# Reading a nanobody interface on an ABM domain, edit by edit

The starting design is a nanobody that lies across two helical stretches of an ABM domain-containing protein from Microbacteriaceae. Every effect on binding described here, like every structure, comes from a prediction model and not from the bench.

Target: MGGAPLIAKMVLLTVRDDRRNELLALLEATRVASTREPGTLQWQLHDDSDDPTTLALYESFLNENAVEEHDRSAAAIALVAAFDDCLAAPPIVHLLHTRQTGT

Starting nanobody: QVQLQESGGGLVQPGGSLRLSCAASGRILDTDIVSWFRQAPGKEREFVAVAMWSLGIIFYADSVQGRFTVSRDDAKNTVYLQMNSLKPEDTAVYYCAIFRLTSSLKVLSYWGQGTQVTVSA

Predicted structure:
């Protein structure tokens, strides 16, 4: 149970107003695909309470293989491919490992 | 280039049903991300449904879940939105859209012109 740390991603997306609906459709498709991936533990889309142009993703995975499996799904590939045209700035991505703490 | 044309809108009483059609000028690929959106007067366009048949994905907004169904007819290059148990808040212009990933890793967006749905007594 207490093996290698889980992997997480925190992703901030600054979305162009005129492309928000396109990006939302791609995000929803990717979220649904993620519910079928046994190594994808969470894939949560959040609105920013103060900034309507910002969407945030919190993702967590069992291990590196799980990240790779998620990233090669057709929905995820389409989502990432849309960033150049749909985002007002490059995505901010933090790849994280769960901090290990003693009992 | 894919052109999309919605049809099947109209006036209907609360509790009624309509089926919207989205006819494409070319093939709709299993890998396309097909979506329905709607826009009520004075409001922003909002998500209704998304489908990606290559992955078996169909998902609906909470406000329409259980009342609306997306389907397709590949022979006719057409996607449908079956709308049951219609409510006055479903009144809007309905748009279909296709988002297609190209081999150059670009997403092409195709939108229809919309069809009006009006639900009133």
């Amino acid at each position: 149970m207490g093996g290698a740390p889980l992997i997480a991603k925190m992703v901030l997306l600054t979305v162009r107003d005129d492309r928000r609906n396109e990006l939302l459709a791609l995000l929803e498709a990717t979220r649904v695909a993620s519910t079928r991936e046994p190594g994808t533990l969470q894939w949560q889309l959040h609105d920013d309470s103060d900034d309507p142009t910002t969407l945030a993703l919190y993702e967590s995975f069992l291990n590196e293989n799980a990240v790779e499996e998620h990233d090669r799904s057709a929905a995820a590939i389409a989502l990432v491919a849309a960033f150049d045209d749909c985002l007002a700035a490059p995505p901010i991505v933090h790849l994280l490992h769960t901090r290990q703490t003693g009992t | 280039q894919v052109q999309l044309q919605e049809s099947g809108g109209g006036l209907v009483q609360p509790g009624g049903s309509l089926r919207l059609s989205c006819a494409a000028s070319g093939r709709i690929l299993d890998t396309d991300i097909v979506s329905w959106f709607r826009q009520a007067p004075g409001k922003e366009r909002e998500f209704v449904a998304v489908a990606m048949w290559s992955l078996g994905i169909i998902f609906y907004a909470d406000s329409v879940q259980g009342r609306f169904t997306v389907s397709r007819d590949d022979a006719k290059n057409t996607v449908y939105l079956q709308m049951n148990s219609l409510k006055p808040e479903d009144t809007a212009v309905y748009y279909c859209a296709i988002f297609r990933l190209t081999s150059s890793l670009k997403v092409l967006s195709y939108w229809g012109q919309g069809t009006q749905v009006t639900v009133s007594a």

Residues are numbered sequentially along each chain, not by an antibody scheme.

The site runs from the target's Asn21 to Arg36 and from its Ser73 to Asp85. Much of it is alanine, with charged residues scattered around. The nanobody's CDR2 covers target Val32, Ala33, Ala74 and Ala75, and its backbone hydrogen-bonds to Arg36. CDR3 reaches target Glu22, Ala25, Ala78, Ala81 and Ala82, and forms a salt bridge with Asp85. CDR1 touches target Leu26, while the framework leans on Asn21 and Glu28.

Each variant makes one edit to the incumbent, the best design so far, and is compared with it.

## CDR3, from Ala78 to Glu22

The Val107→Ile variant is predicted to bind far worse than the starting design. The nanobody's valine rests on target Ala81 and Ala82. Isoleucine keeps Ala82, trades Ala81 for Glu22 and makes a backbone hydrogen bond to Asp85, while across the interface the nanobody's Ile57 lets go of target Ala33. One extra carbon may be enough to change how the loop seats, and the new contacts do not compensate. Valine stays.

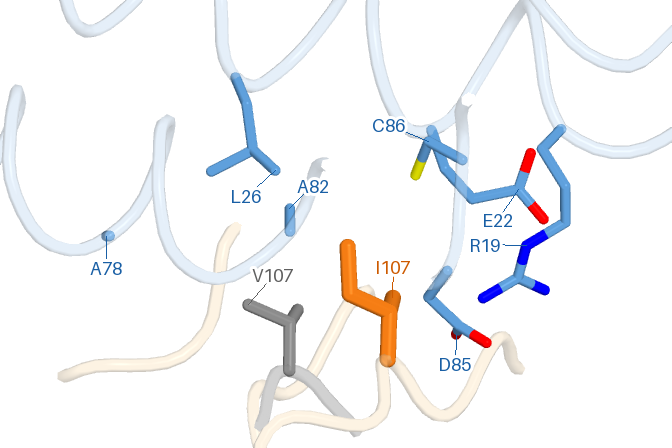
Val107→Ile near target Glu22, Ala82 and Asp85, with the old side chain in gray, the new one in orange and target residues in blue. The close-ups each come from a single predicted structure, whose polar contacts are dashed; only those that persist from model to model count as bonds in the text.

Leu101→Arg is also predicted to bind far worse, and is dropped. Leucine sits against target Ala78, but with arginine the model cannot place the nanobody reliably. A plausible reading is that a long, charged side chain has neither room nor a partner on this nonpolar patch.

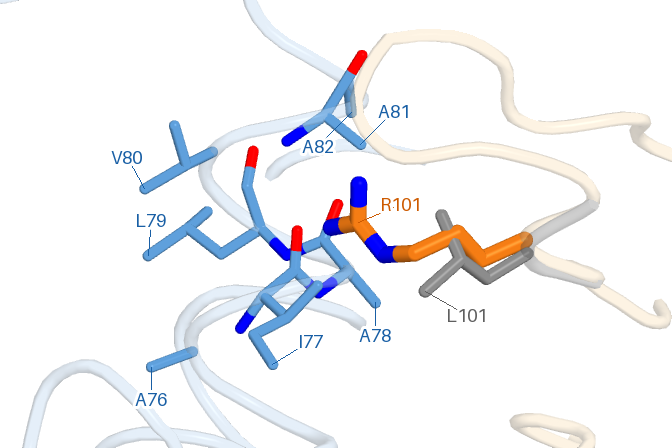
Leu101→Arg, laid onto the earlier design's pose, beside target Ile77, Ala78 and Ala81.

With Ser109→Asp, predicted binding is again much worse. The nanobody's serine hydrogen-bonds to target Glu22, and the aspartate variant has no dependable binding position. Swapping a hydrogen-bond donor for a carboxylate probably turns that attraction into repulsion between two acids. The starting design remains the incumbent.

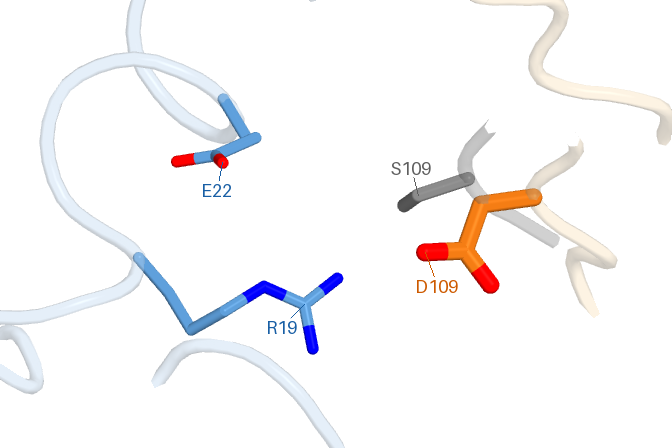
Ser109→Asp with target Arg19 and Glu22.

## CDR2 and the Glu22 edge

Leu55→Met is predicted to bind better. The nanobody's leucine touches target Ala75 and hydrogen-bonds through its backbone to Arg36. Methionine keeps both and also reaches Ala74. Still nonpolar, but longer and unbranched, it seems better able to drape over this shallow surface. This variant becomes the incumbent.

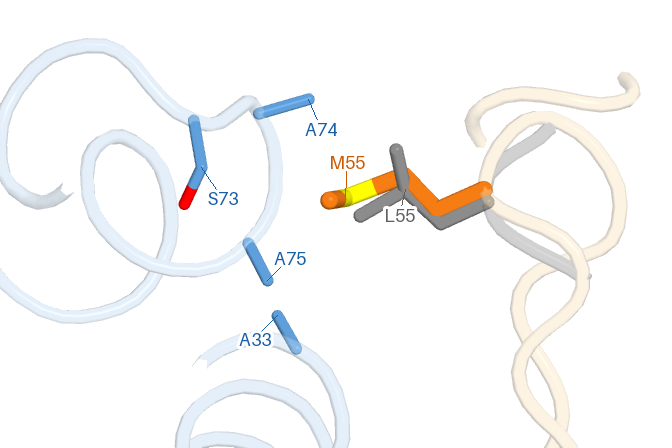
Leu55→Met beside target Ala33, Ala74 and Ala75.

Built on that design, Phe59→Ile is predicted to bind worse. The nanobody's phenylalanine spans target Glu28, Arg31 and Val32, whereas isoleucine loses Arg31. A flat ring can lie along the carbon stems of charged side chains, and a compact, branched residue probably covers this helix less well. The ring is retained.

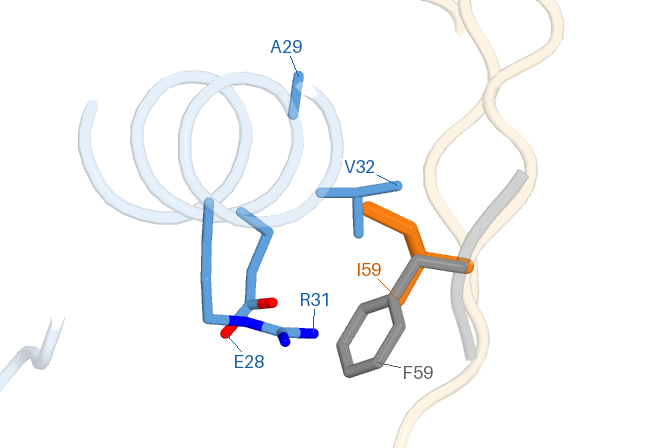
Phe59→Ile facing target Glu28, Arg31 and Val32.

Ser109→Asp returns, now alongside Met55, and is predicted to bind far worse than the incumbent. Once more, a pose with a hydrogen bond to target Glu22 gives way to one too uncertain to interpret. Met55 does not offset the likely charge repulsion, so serine is kept.

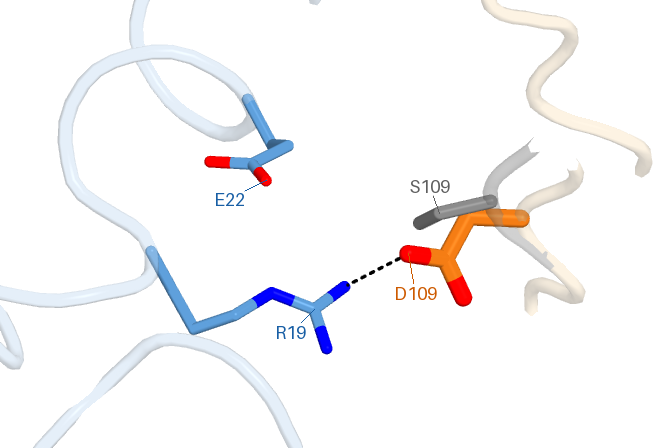
Ser109→Asp in the Met55 design, with target Arg19 and Glu22.

## CDR1 and the Ala25 helix

The Ser35→Phe variant is predicted to bind better. The nanobody's serine only grazes target Ala25, while phenylalanine settles against it. Alanine's tiny side chain leaves space above a helix, and the ring plausibly fills it.

The surrounding contacts rearrange too. The nanobody's Ile33 moves from target Leu26 to Ala29, its Met52 also gains Ala29, and its Val50 meets Val32. Framework residues Phe37 and Arg45 release target Asn21. The benefit may therefore come from this reseating as well as from the ring itself. The new incumbent carries both Phe35 and Met55.

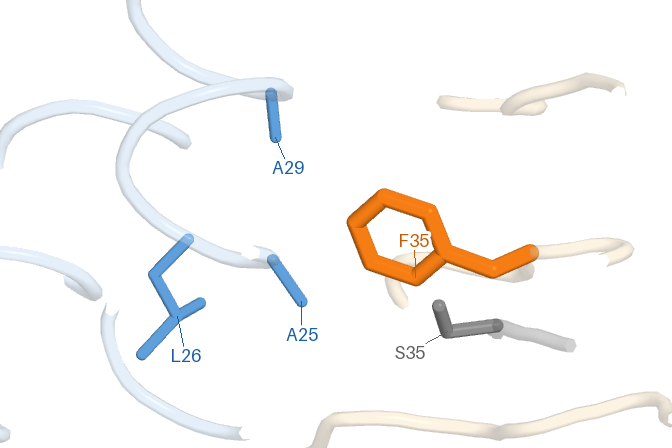
Ser35→Phe over target Ala25, Leu26 and Ala29.

## CDR2 around Val32 and Ala33

Phe59→Tyr leaves predicted binding about the same. In the reseated interface, the nanobody's Phe59 rests on target Val32, and tyrosine does likewise. The nanobody's Met55 and Ile57 lose contact with target Ala33 at no evident cost. The hydroxyl appears to be tolerated without adding anything, so the incumbent stands.

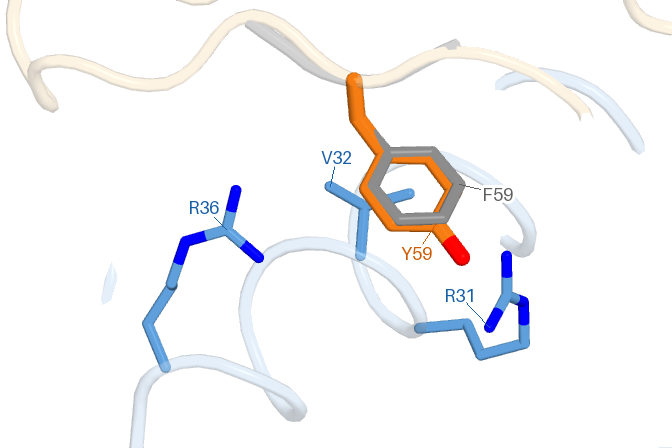
Phe59→Tyr among target Arg31, Val32 and Arg36.

The reversion Met55→Leu is predicted to bind worse. The nanobody's methionine now bridges target Ala33 and Ala74, while leucine merely brushes Ala33. The nanobody's Leu101 gains contact with target Ala78, but that is not enough. Methionine is thus favored both with and without Phe35, probably for its reach, and it stays.

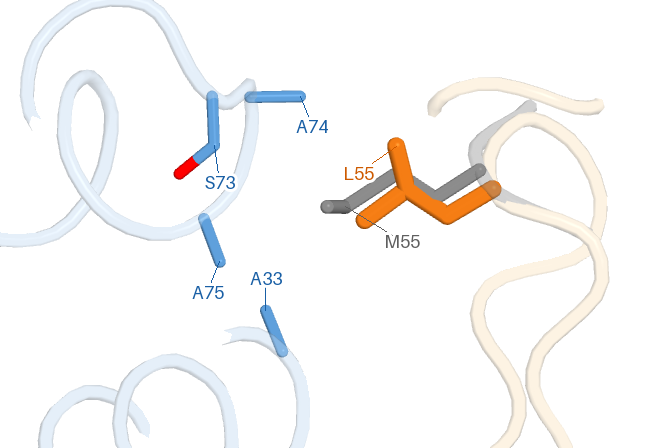
Met55→Leu between target Ala33 and Ala74.

## CDR3 along the Ala78 helix

For Leu101→Phe, the prediction is far worse binding. In the incumbent, the nanobody's leucine only skims target Ile77 and Ala81, and phenylalanine makes fuller contact with Ile77 and Ala78. Elsewhere, however, the nanobody's Ile33 comes off target Ala29, Ile57 off Ala33, and Val107 off Ala81. The ring may prop the interface open. Together with the arginine variant, this suggests there is little room for anything larger than leucine, which is retained.

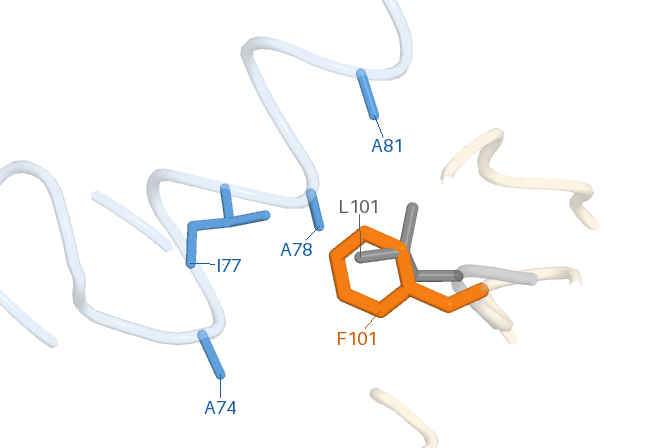
Leu101→Phe against target Ile77, Ala78 and Ala81.

Val107→Ser is predicted to bind worse and is set aside. The nanobody's valine now touches target Ala78, Ala81 and Ala82. Serine loses Ala78, and the nanobody's Met55 and Ile57 also slip off target Ala33. A small hydroxyl is likely a poor substitute for a methyl branch among alanines. Since isoleucine also fares badly, the position seems to need both nonpolar character and a close match in size.

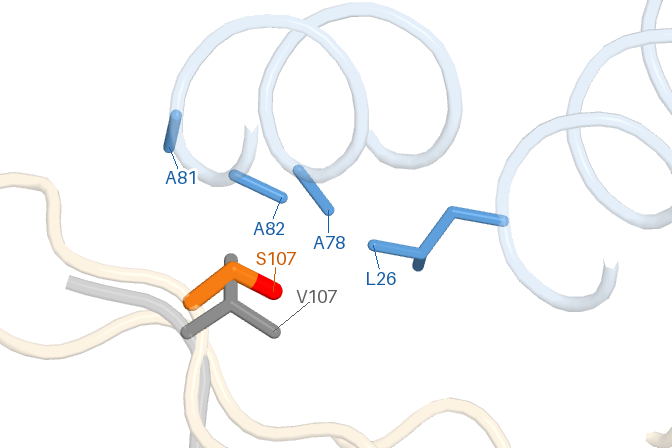
Val107→Ser with target Ala78, Ala81 and Ala82.

## CDR2 beside Arg36

Changing Ile57→Asn gives a variant predicted to bind worse. The nanobody's isoleucine lies against target Ala33 and Arg36, but asparagine retains only a glancing contact with Arg36. Its neighbor Phe59 takes up both target residues, and the nanobody's Phe47 gains Val32. Meanwhile, its Ile33 and Met52 leave target Ala29, and its Val50 leaves Val32. Isoleucine appears to supply nonpolar support that a polar amide cannot, and it stays.

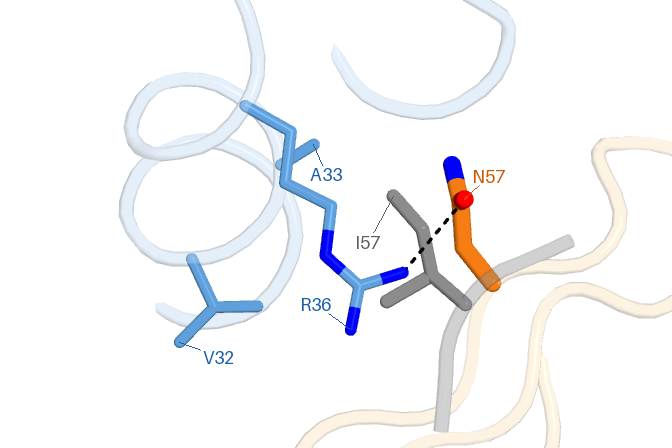
Ile57→Asn near target Val32, Ala33 and Arg36.

Phe59→Ile, this time with Phe35 present, is predicted to bind far worse. Both side chains touch target Val32, and the only contact lost is between the nanobody's Met55 and target Ala33. The tyrosine variant loses that too without penalty, so the contacts do not explain the drop. The pattern across variants does suggest that an aromatic ring matters here, and phenylalanine is kept.

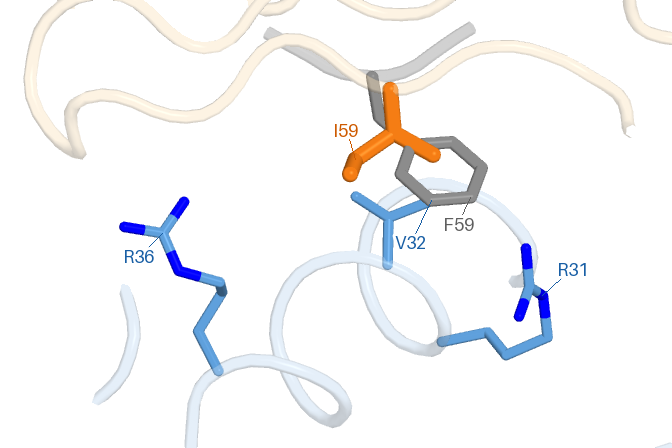
Phe59→Ile in the Phe35 design, with target Arg31, Val32 and Arg36.

The Ile57→Lys variant is predicted to bind much worse. Where isoleucine meets target Ala33 and Arg36, lysine finds no lasting contact, and the whole nanobody shifts. Its Ile33 loses target Ala29, Val50 loses Val32, and Val107 loses Ala78. Like asparagine, lysine gives up a nonpolar fit, and a positive charge beside Arg36 probably adds to the cost. The incumbent is unchanged.

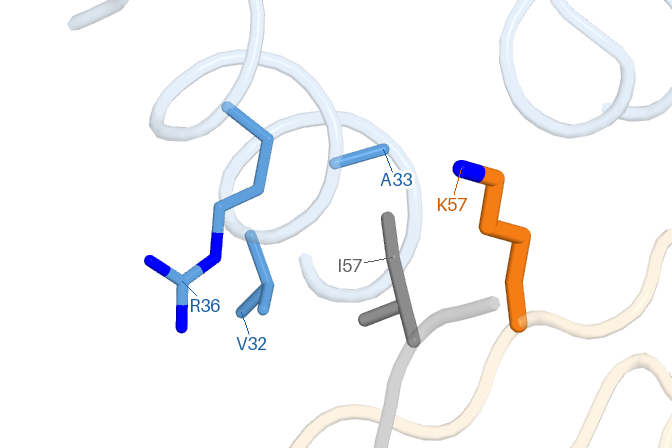
Ile57→Lys near target Val32, Ala33 and Arg36.

## The loop tips and Asp85

Leu105→Ile makes no appreciable difference to predicted binding. Either side chain at this CDR3 position only brushes target Ala81, so moving the branch point probably changes little. Leucine remains.

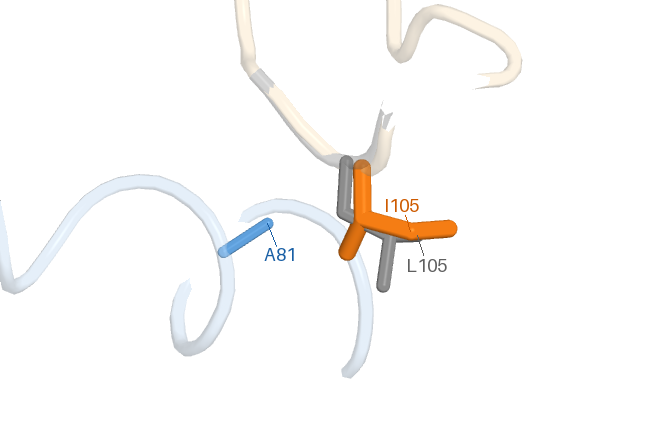
Leu105→Ile beside target Ala81.

Gly56→Tyr is predicted to bind about as well as the incumbent. At this CDR2 position, both residues have only marginal contact with target Arg36. The added ring apparently finds no surface to cover, and the edit is not carried forward.

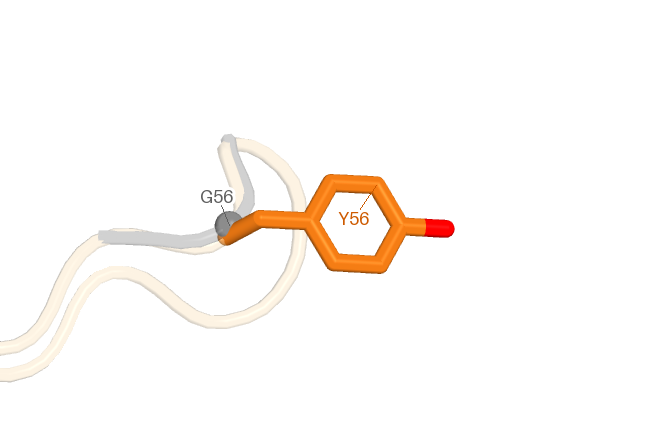
Gly56→Tyr, with no target residue close enough to be drawn.

With Lys106→Arg, predicted binding is essentially unchanged. Both side chains form a salt bridge from CDR3 to target Asp85, and the nanobody's Met55 loses target Ala33 without apparent consequence. Either positive group seems to serve, and lysine stays.

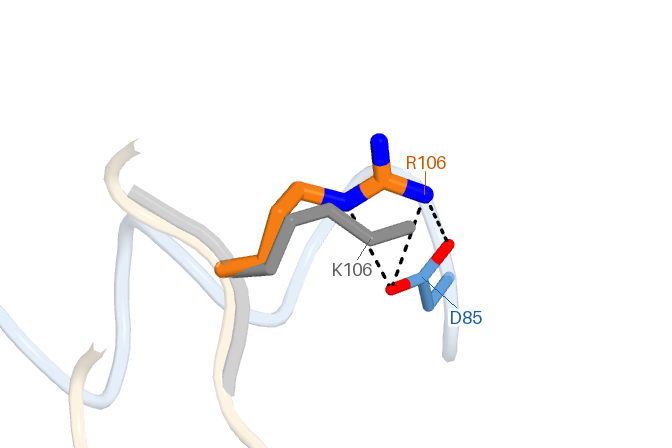
Lys106→Arg with target Asp85.

## The whole interface

The best design overall carries Ser35→Phe and Leu55→Met. It is predicted to bind far better than the starting nanobody, and the model is confident in its interface.

Final nanobody: QVQLQESGGGLVQPGGSLRLSCAASGRILDTDIVFWFRQAPGKEREFVAVAMWSMGIIFYADSVQGRFTVSRDDAKNTVYLQMNSLKPEDTAVYYCAIFRLTSSLKVLSYWGQGTQVTVSA

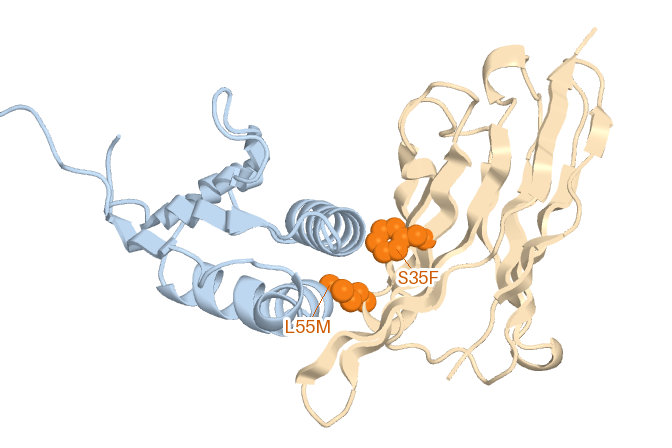
The final complex, with the target in pale blue, the nanobody in pale orange and the side chains of Phe35 and Met55 as orange spheres.

The predictions favor nonpolar side chains closely fitted to this target's alanine-rich helices. In CDR1 and CDR2, that means phenylalanine at 35 over target Ala25, methionine at 55 reaching Ala33 and Ala74, isoleucine at 57 against Ala33 and Arg36, and phenylalanine or tyrosine at 59 on Val32. The nanobody's Ile33, Phe47, Val50, Met52 and Phe99 complete the cover from target Glu22 to Val32, though no variant tests them.

In CDR3, the predictions favor valine at 107 among target Ala78, Ala81 and Ala82, and leucine over larger residues at 101. Lysine and arginine serve equally at 106, opposite Asp85, while the swaps at 56 and 105 make little difference.

They weigh against polar or charged residues at 57, losing the ring at 59, isoleucine or serine at 107, and an acid at 109 beside target Glu22. Added bulk is favored where it appears to fill a gap, as at 35, and disfavored where it seems to unseat other contacts, as at 101.